Scientist: The target is a DUF736 domain-containing protein from Hyphomicrobiales, and the binder is a nanobody.

Target sequence: MATIGTFTRTDNGFTGSVKTLTLNVKSVKFVPAEGDTENGPDYRVFASNVEFGAAWKKQSDKGNTYLSVKLDDPSFAAPIYASLVEAEGEDLSLIWSRRRAANG

Starting nanobody: QLQLVETGGGLVKPGGSLRLSCVVSGFTSRYYIMAWVRQAPGKELEWVSSIINYVDLKYYEDSVKGRFTISTDNAKNTLYLQMSSLKPEDTAVYYCARQKVSFMDIRDTHWGQGTQVTVSS

In silico complex, binder last:
Amino acid sequence: MATIGTFTRTDNGFTGSVKTLTLNVKSVKFVPAEGDTENGPDYRVFASNVEFGAAWKKQSDKGNTYLSVKLDDPSFAAPIYASLVEAEGEDLSLIWSRRRAANG
Amino acid sequence: QLQLVETGGGLVKPGGSLRLSCVVSGFTSRYYIMAWVRQAPGKELEWVSSIINYVDLKYYEDSVKGRFTISTDNAKNTLYLQMSSLKPEDTAVYYCARQKVSFMDIRDTHWGQGTQVTVSS
Repeated sequence: MATIGTFTRTDNGFTGSVKTLTLNVKSVKFVPAEGDTENGPDYRVFASNVEFGAAWKKQSDKGNTYLSVKLDDPSFAAPIYASLVEAEGEDLSLIWSRRRAANG
Repeated sequence: QLQLVETGGGLVKPGGSLRLSCVVSGFTSRYYIMAWVRQAPGKELEWVSSIINYVDLKYYEDSVKGRFTISTDNAKNTLYLQMSSLKPEDTAVYYCARQKVSFMDIRDTHWGQGTQVTVSS
């Protein structure tokens, strides 16, 4: 698994960057999603003006929250699945794993 | 100073169960990844399981998925590996490790001394 992005909280979402061998997106925003669907995303994910992802709030068995994140774009060979998790220093890390989490 | 001490290894018959424990001391952050890694005789190190402790997200190597369960007890600063349906191929020295959350470098991994698990008739 790897950290593929770093983020900070904003008033109503998160802002940061995503970096992999083929991605280098310096202006990524998680914006609260509007909608009443029970299983719809809690956030929409943008690179500048381009939506390329969605995120869902999750709560661990220990009561701590994280975001389950899906990134997808026509230029991707497959969707990227990651978790946005609190890190030291009030930052958040976007953590990718080739294997899916057994409980998420 | 970070210290990791593994216990719970032993000799068990195929199909048996063991629970490994790793007591962590000198650790001051709740934001970390812990892992179990194993080395069979004459083999390279093999990753077994990881947990993102703060959010309790658990990951497993394909060959142990459904048989092994990783967990933590934050009150005791202890990492566990519950092993079930043990096979002779699971015979190895098992190490607990702190895995740094960094896309660039796993070299900051700290290791325990290891505990021997032997699965034999």

How does this design sit on the target?

Colleague: The prediction gives it no reliable placement. Nothing is measured in a lab: structures and effects alike come from a model's assessment of the interface. Numbering runs sequentially along each chain, with no antibody scheme. Each step is compared with the template, meaning the best design so far.

Scientist: What does the substitution Tyr59Met do in the nanobody's CDR2?

Colleague: It is predicted to impair binding. Neither version settles into a clear position, so contacts cannot explain why. The template stays.

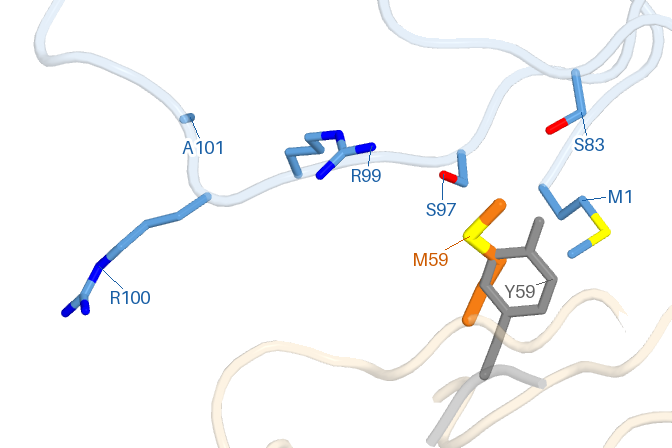
Tyr59Met, with the old side chain gray, the new one orange and target residues, including Met1, Ser97 and Arg99, blue. Here and below, any dashes link polar atoms that lie close in one sampled model; the text goes by what most predictions agree on, which may be fewer bonds.

Scientist: And Tyr31Arg/Asp56Leu, across CDR1 and CDR2?

Colleague: The predicted effect is negative. The placement is uncertain before and after, and neither substitution can be blamed alone. Both are dropped.

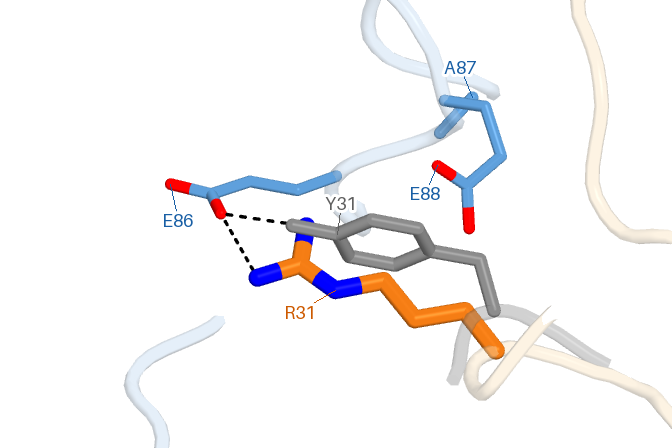
Tyr31Arg with target Glu86, Ala87 and Glu88.

Scientist: What about Lys58Ile in CDR2?

Colleague: Predicted binding is improved, and the nanobody now takes a definite position. Ile58 pairs backbone to backbone with target Ala102, and both lies against target Asn103 and makes a backbone hydrogen bond to it. A beta-branched residue may favor the extended shape such pairing needs. This becomes the template.

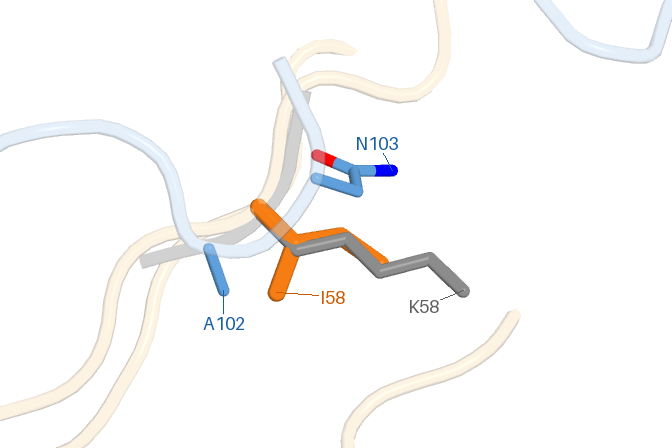
Lys58Ile with target Ala102 and Asn103.

Scientist: How does Phe103Ser fare in CDR3?

Colleague: Predicted affinity rises. Phenylalanine only grazes target Thr3, whereas serine makes a backbone hydrogen bond to it. Elsewhere, binder Ile33 meets target Ile95, binder Ser50 meets target Met1, and binder Val101 gains a backbone hydrogen bond to target Ser93. Removing the ring plausibly lets the loop settle against the target's strands. Ser103 is carried forward.

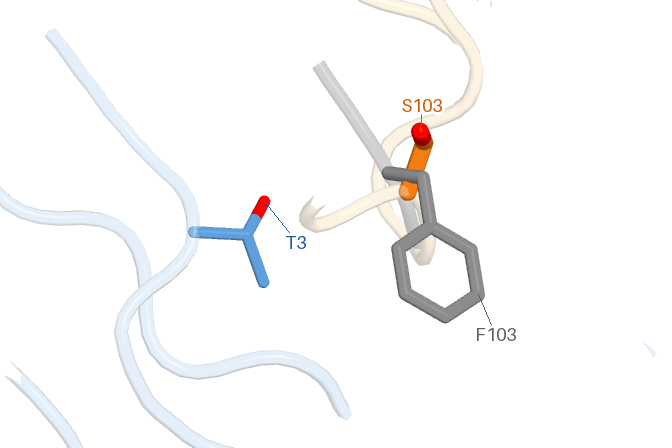
Phe103Ser with target Thr3.

Scientist: What happens with Tyr31Lys in CDR1?

Colleague: Predicted binding is sharply reduced. Tyrosine lies across target Glu86, Ala87 and Glu88. Lysine forms a salt bridge with Glu86 and a hydrogen bond to the Ala87 backbone, but leaves Glu88, while binder Val101 loses its packing against target Ser93 and Ile95. A broad ring seems to suit this acidic stretch better than an opposite charge, so Tyr31 stays.

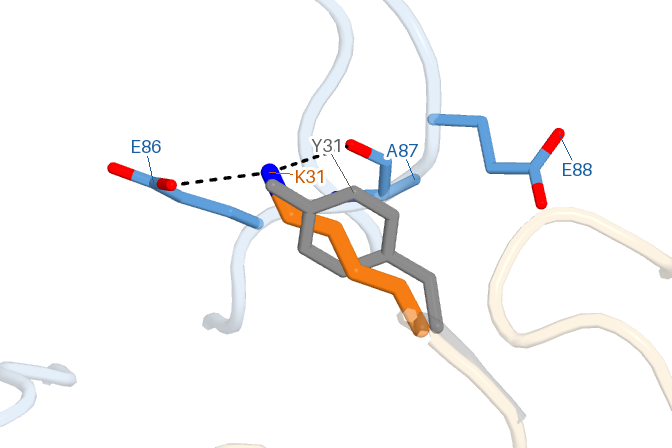
Tyr31Lys with target Glu86, Ala87 and Glu88.

Scientist: And Gln99Asn in CDR3?

Colleague: Predicted binding is essentially unchanged. Neither amide touches the target consistently. Binder Tyr54 gains a hydrogen bond to target Asn64 without evident benefit, and the template stands.

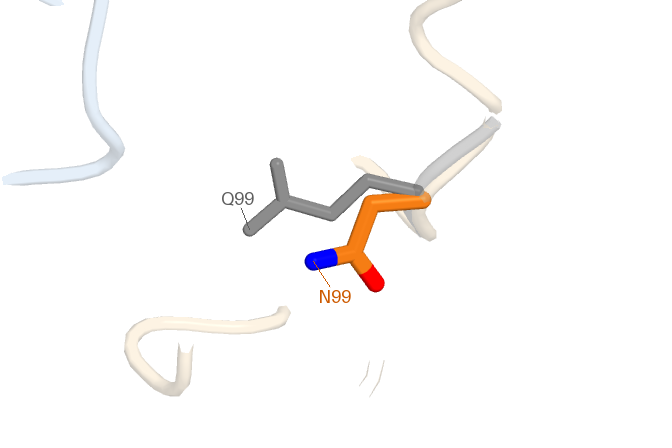
Gln99Asn, with no target residue near enough to draw.

Scientist: What does Ser29Gly do in CDR1?

Colleague: The predicted effect is about neutral. Serine rests against target Glu88 and hydrogen-bonds to it, while glycine hardly reaches it. Binder Tyr59 also loses contact with target Arg99, though the bond from binder Tyr54 to target Asn64 appears again and may compensate. Ser29 is retained.

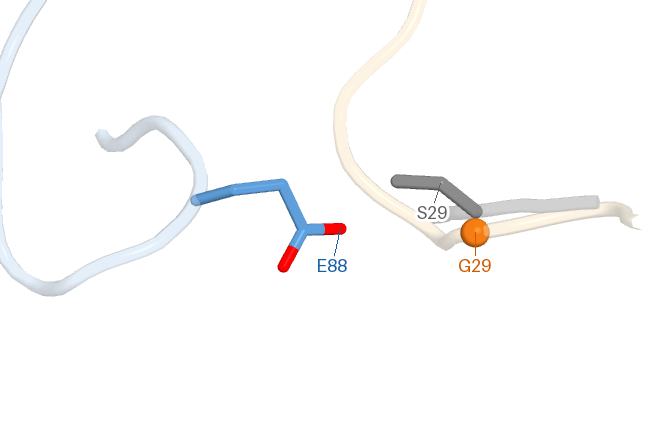
Ser29Gly with target Glu88.

Scientist: How about Asn53Asp/Asp56Asn, both in CDR2?

Colleague: This step is expected to help. The salt bridge to target Lys62 moves from binder position 56 to 53. Asn53 has no lasting contact, but Asp53 makes both that bridge and a backbone hydrogen bond to Lys62. Asn56 gives up the backbone bond to target Asn103 and merely brushes target Ser60 and Asp61.

Binder Tyr54 shifts its hydrogen bond with target Glu86 onto that residue's backbone and loses packing against target Asn64, while binder Val101 leaves target Ile95. The negative charge may be better placed at 53, but neither substitution is isolated. Both enter the template.

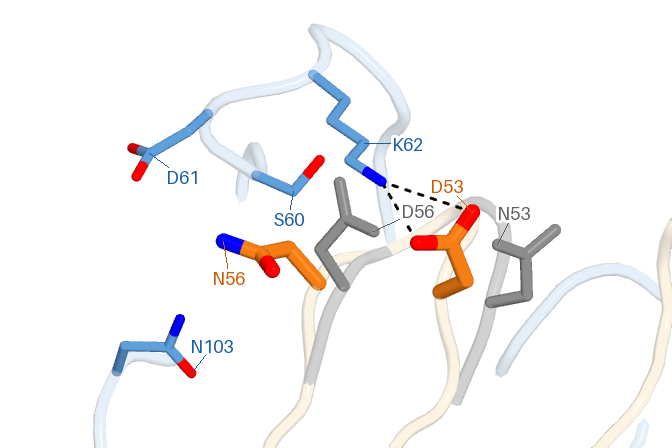
Asn53Asp/Asp56Asn with target Ser60, Asp61, Lys62 and Asn103.

Scientist: What comes of Ile33Trp/Lys100Arg, in CDR1 and CDR3?

Colleague: Predicted affinity stays about level. Ile33 touches target Met1 and Ile95, and tryptophan keeps only Met1. Either basic residue at binder position 100 just skims target Glu88. New packing by binder Ile52, Tyr54 and Asn56 may offset the loss. The pair is not adopted.

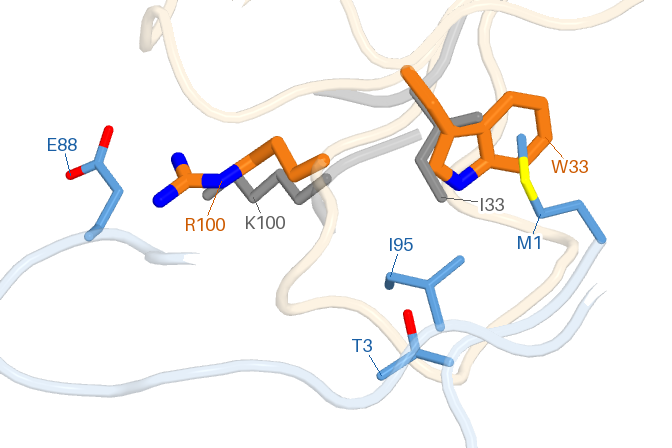
Ile33Trp/Lys100Arg with target Met1, Thr3, Glu88 and Ile95.

Scientist: And Tyr59Trp in CDR2?

Colleague: It leaves predicted binding much the same. Tyrosine spreads over target Met1, Ser97, Arg99, Arg100 and Ala101. Tryptophan keeps Met1, Ser97 and Ala101 and hydrogen-bonds to the Arg99 backbone, while binder Lys100 gains a salt bridge with target Glu88. Another large aromatic seems acceptable, but the template keeps tyrosine.

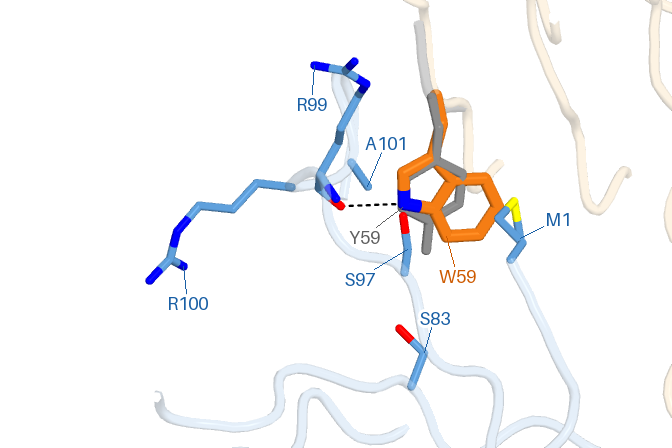
Tyr59Trp with target Met1, Ser97, Arg99, Arg100 and Ala101.

Scientist: What about Ser29Asn/Leu57Ile, in CDR1 and CDR2?

Colleague: Together they are expected to hurt. Asn29 loses serine's hydrogen bond and most of its contact with target Glu88. Ile57 rests on target Tyr66 as leucine does, and binder Ile52 gains contact with target Met1. Since glycine at 29 loses the same bond harmlessly, the contacts offer no clear cause. Neither is kept.

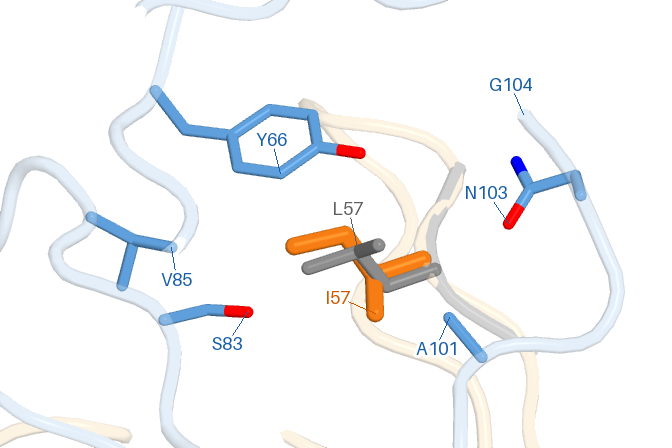
Leu57Ile with target residues including Tyr66, Ser83 and Val85.

Scientist: How does Tyr31Arg/Ile58Val do, in those same loops?

Colleague: Predicted affinity falls. Arg31 trades tyrosine's packing against target Glu86 for a salt bridge, still touching Ala87 and Glu88. Val58 preserves the backbone pairing with target Ala102 and adds a backbone bond to target Asn103, which the current template lacks. The lysine result points toward the lost ring, though valine may contribute. The template stays.

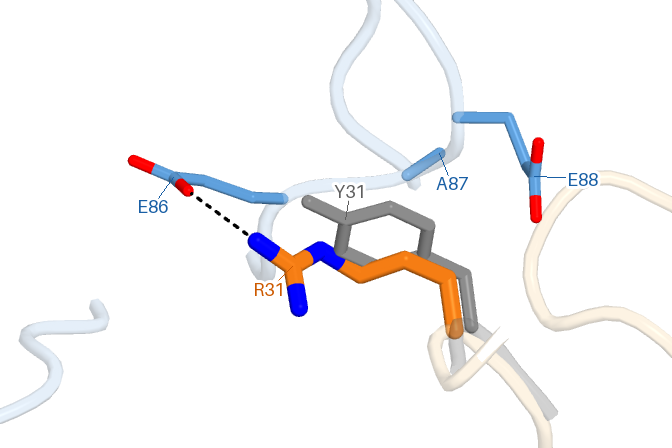
Tyr31Arg with target Glu86, Ala87 and Glu88.

Scientist: What does Tyr54Phe do in CDR2?

Colleague: The predicted effect is strongly negative. Phenylalanine keeps the backbone bond to target Asn64, but loses tyrosine's packing against target Glu86 and the hydrogen bond to its backbone, leaning on target Val85 instead. Binder Tyr31 also loses Glu86, and binder Val101 swaps target Ala87 for Ile95, while binder Asn56 gains target Lys62. The hydroxyl, the only group removed, probably anchors this region. Tyr54 stays.

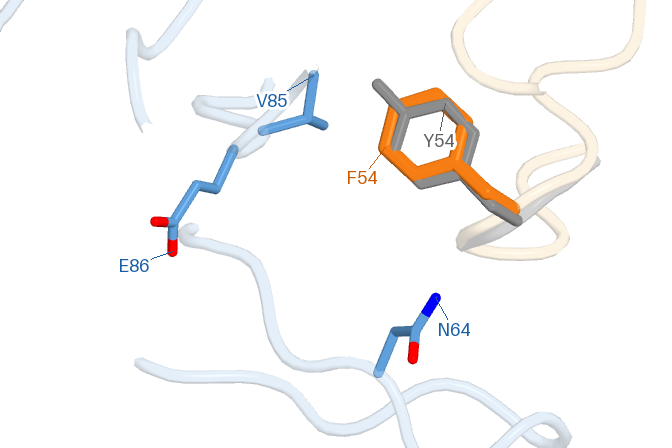
Tyr54Phe with target Asn64, Val85 and Glu86.

Scientist: And Leu57Arg, also in CDR2?

Colleague: It is predicted to impair binding. Arginine retains leucine's packing against target Tyr66 and adds hydrogen bonds to it and to the target's Gly104 backbone. Binder Tyr54 and Asn56 gain contacts too, so contacts alone do not explain the result. Confining a flexible charge and stripping away its water may cost more than these repay. Leucine is retained.

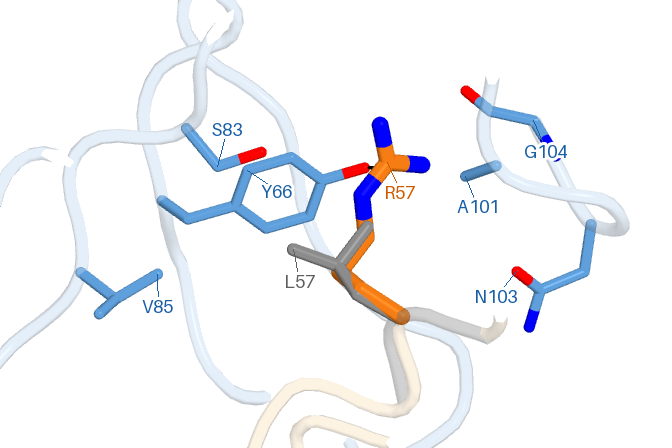
Leu57Arg with target residues including Tyr66 and Gly104.

Scientist: What happens with Tyr59Leu?

Colleague: Predicted binding is reduced. Leucine keeps target Ser97 and Arg99 but misses Met1, Arg100 and Ala101. Binder Trp47 also loses target Arg99, although binder Ile52 picks up Met1. With methionine also unfavorable and tryptophan tolerated, this position appears to need an aromatic face. Tyr59 stays.

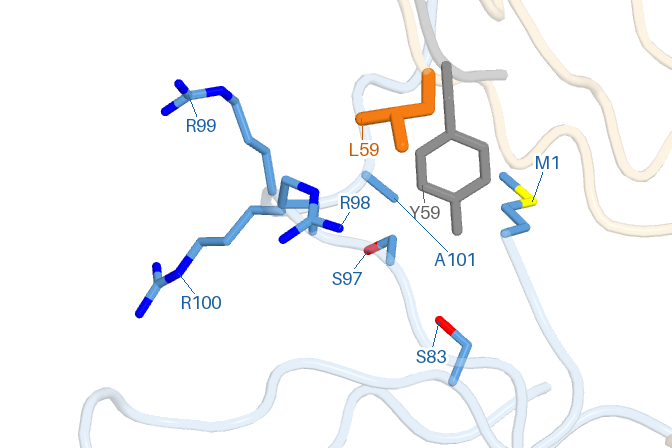
Tyr59Leu with target Met1, Ser97, Arg99, Arg100 and Ala101.

Scientist: How about Asn56Leu in CDR2?

Colleague: Little change in binding is expected. Where asparagine makes only glancing contact, leucine nestles against target Ser60, Lys62 and Gly63 and makes a backbone bond to target Asn103. Binder Tyr54 and Val55 also adjust against target Asn64. However, binder Asp53 loses its salt bridge and backbone bond to Lys62, so gains and losses may cancel. The template keeps Asn56.

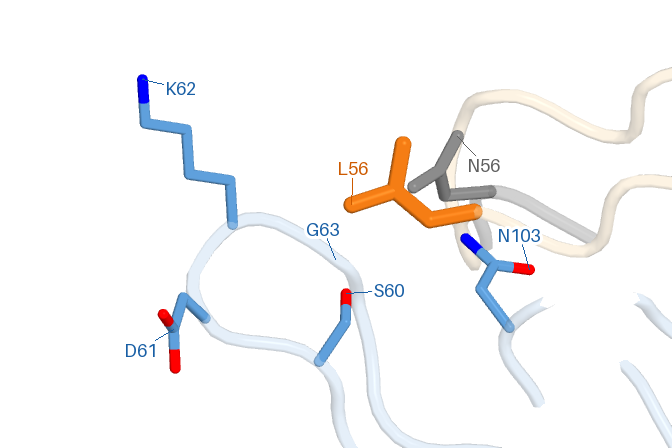
Asn56Leu with target Ser60, Asp61, Lys62, Gly63 and Asn103.

Scientist: What of Tyr31Arg/Asp53Tyr, in CDR1 and CDR2?

Colleague: Predicted affinity falls steeply. Arg31 forms a salt bridge with target Glu86 but loses tyrosine's contact with Glu88. Tyr53 keeps the backbone bond to target Lys62 but cannot replace aspartate's salt bridge. Both losses may matter, in unknown proportions, and the pair is dropped.

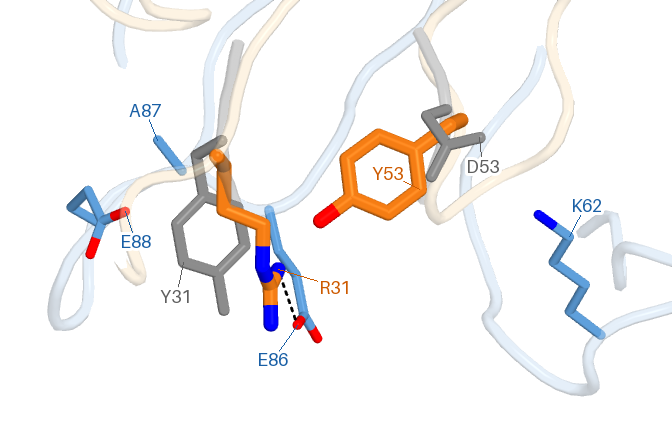
Tyr31Arg/Asp53Tyr with target Lys62, Glu86, Ala87 and Glu88.

Scientist: And Val55Ser in CDR2?

Colleague: That is expected to hurt. Valine sits against target Tyr66, whereas serine only brushes target Ser60, Tyr66 and Val85. Binder Asp53 also loses its backbone bond to target Lys62. A nonpolar contact with the ring probably steadies the loop, and Val55 stays.

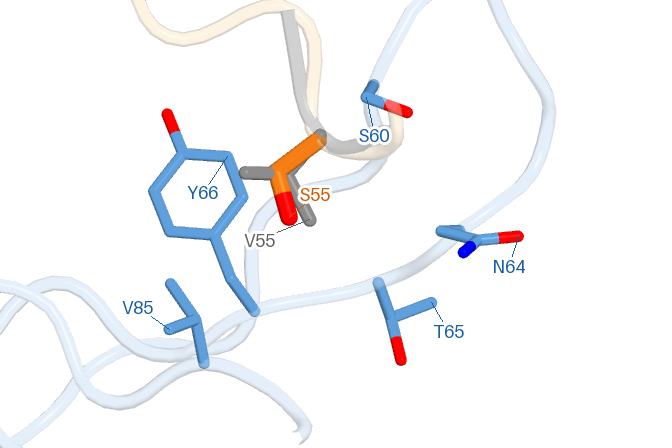
Val55Ser with target residues including Ser60, Tyr66 and Val85.

Scientist: What does Ile52Arg/Val101Ile do, in CDR2 and CDR3?

Colleague: Predicted binding is greatly reduced. In the template, binder Ile52 touches target Ile95, while binder Val101 lies against target Ala87 and Ser93 and makes backbone bonds to Thr3 and Ser93. The variant cannot be placed reliably. A charge beside Ile95 or crowding at binder position 101 could be responsible, but this step cannot separate them. Neither is kept.

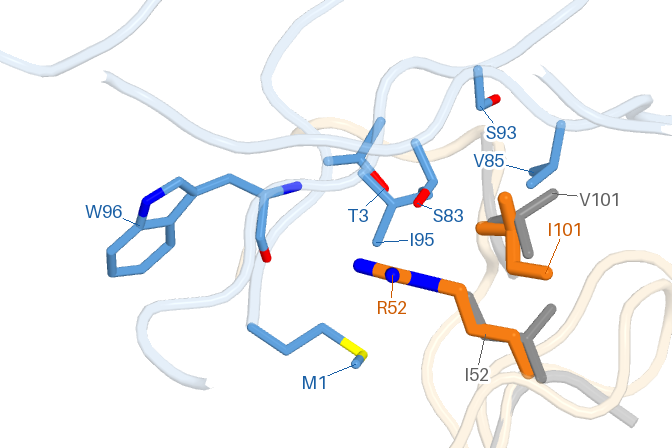
Ile52Arg/Val101Ile laid onto the earlier design's pose, with target residues including Thr3, Ser93 and Ile95.

Scientist: Which design comes out best overall?

Colleague: The one carrying Asn53Asp/Asp56Asn/Lys58Ile/Phe103Ser. Its predicted binding is greatly improved over the start, and its interface is modelled with moderate confidence.

Its sequence is: QLQLVETGGGLVKPGGSLRLSCVVSGFTSRYYIMAWVRQAPGKELEWVSSIIDYVNLIYYEDSVKGRFTISTDNAKNTLYLQMSSLKPEDTAVYYCARQKVSSMDIRDTHWGQGTQVTVSS

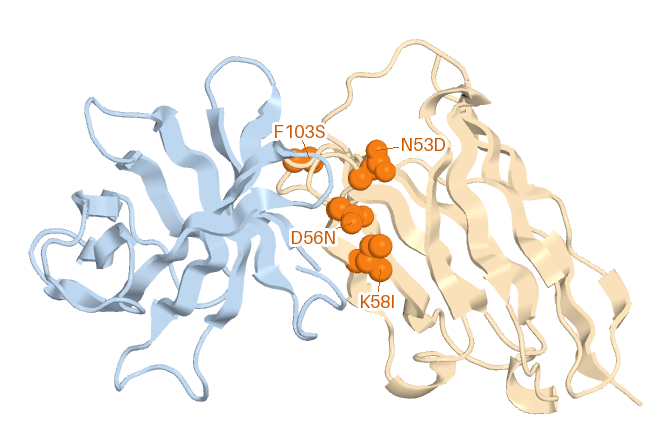
The whole final complex, with the target pale blue, the binder pale orange and side chains that differ from the start as orange spheres.

Scientist: So what does this target want from a binder?

Colleague: The predictions favor an interface built around three binder aromatics: Tyr31 across target Glu86 to Glu88, Tyr54 with its hydroxyl available to the Glu86 backbone, and tyrosine or tryptophan at 59 over target Met1, Ser97 and Ala101. They favor nonpolar binder Val55 and Leu57 against target Tyr66, and probably Ile52 against target Ile95. Binder Asp53, introduced with Asn56, pairs with target Lys62, while the nanobody's framework Glu61 and Asp62, never varied, pair with target Arg99.

They also favor a close backbone approach, with binder Ile58 beside target Ala102, and binder Val101 and a small Ser103 beside target Thr3. They argue against lysine or arginine replacing the ring at binder position 31, arginine at 57, serine at 55, a nonaromatic residue at 59 and loss of the hydroxyl at 54. On this surface, an added salt bridge or hydrogen bond is not expected to make up for losing a well-fitted side chain.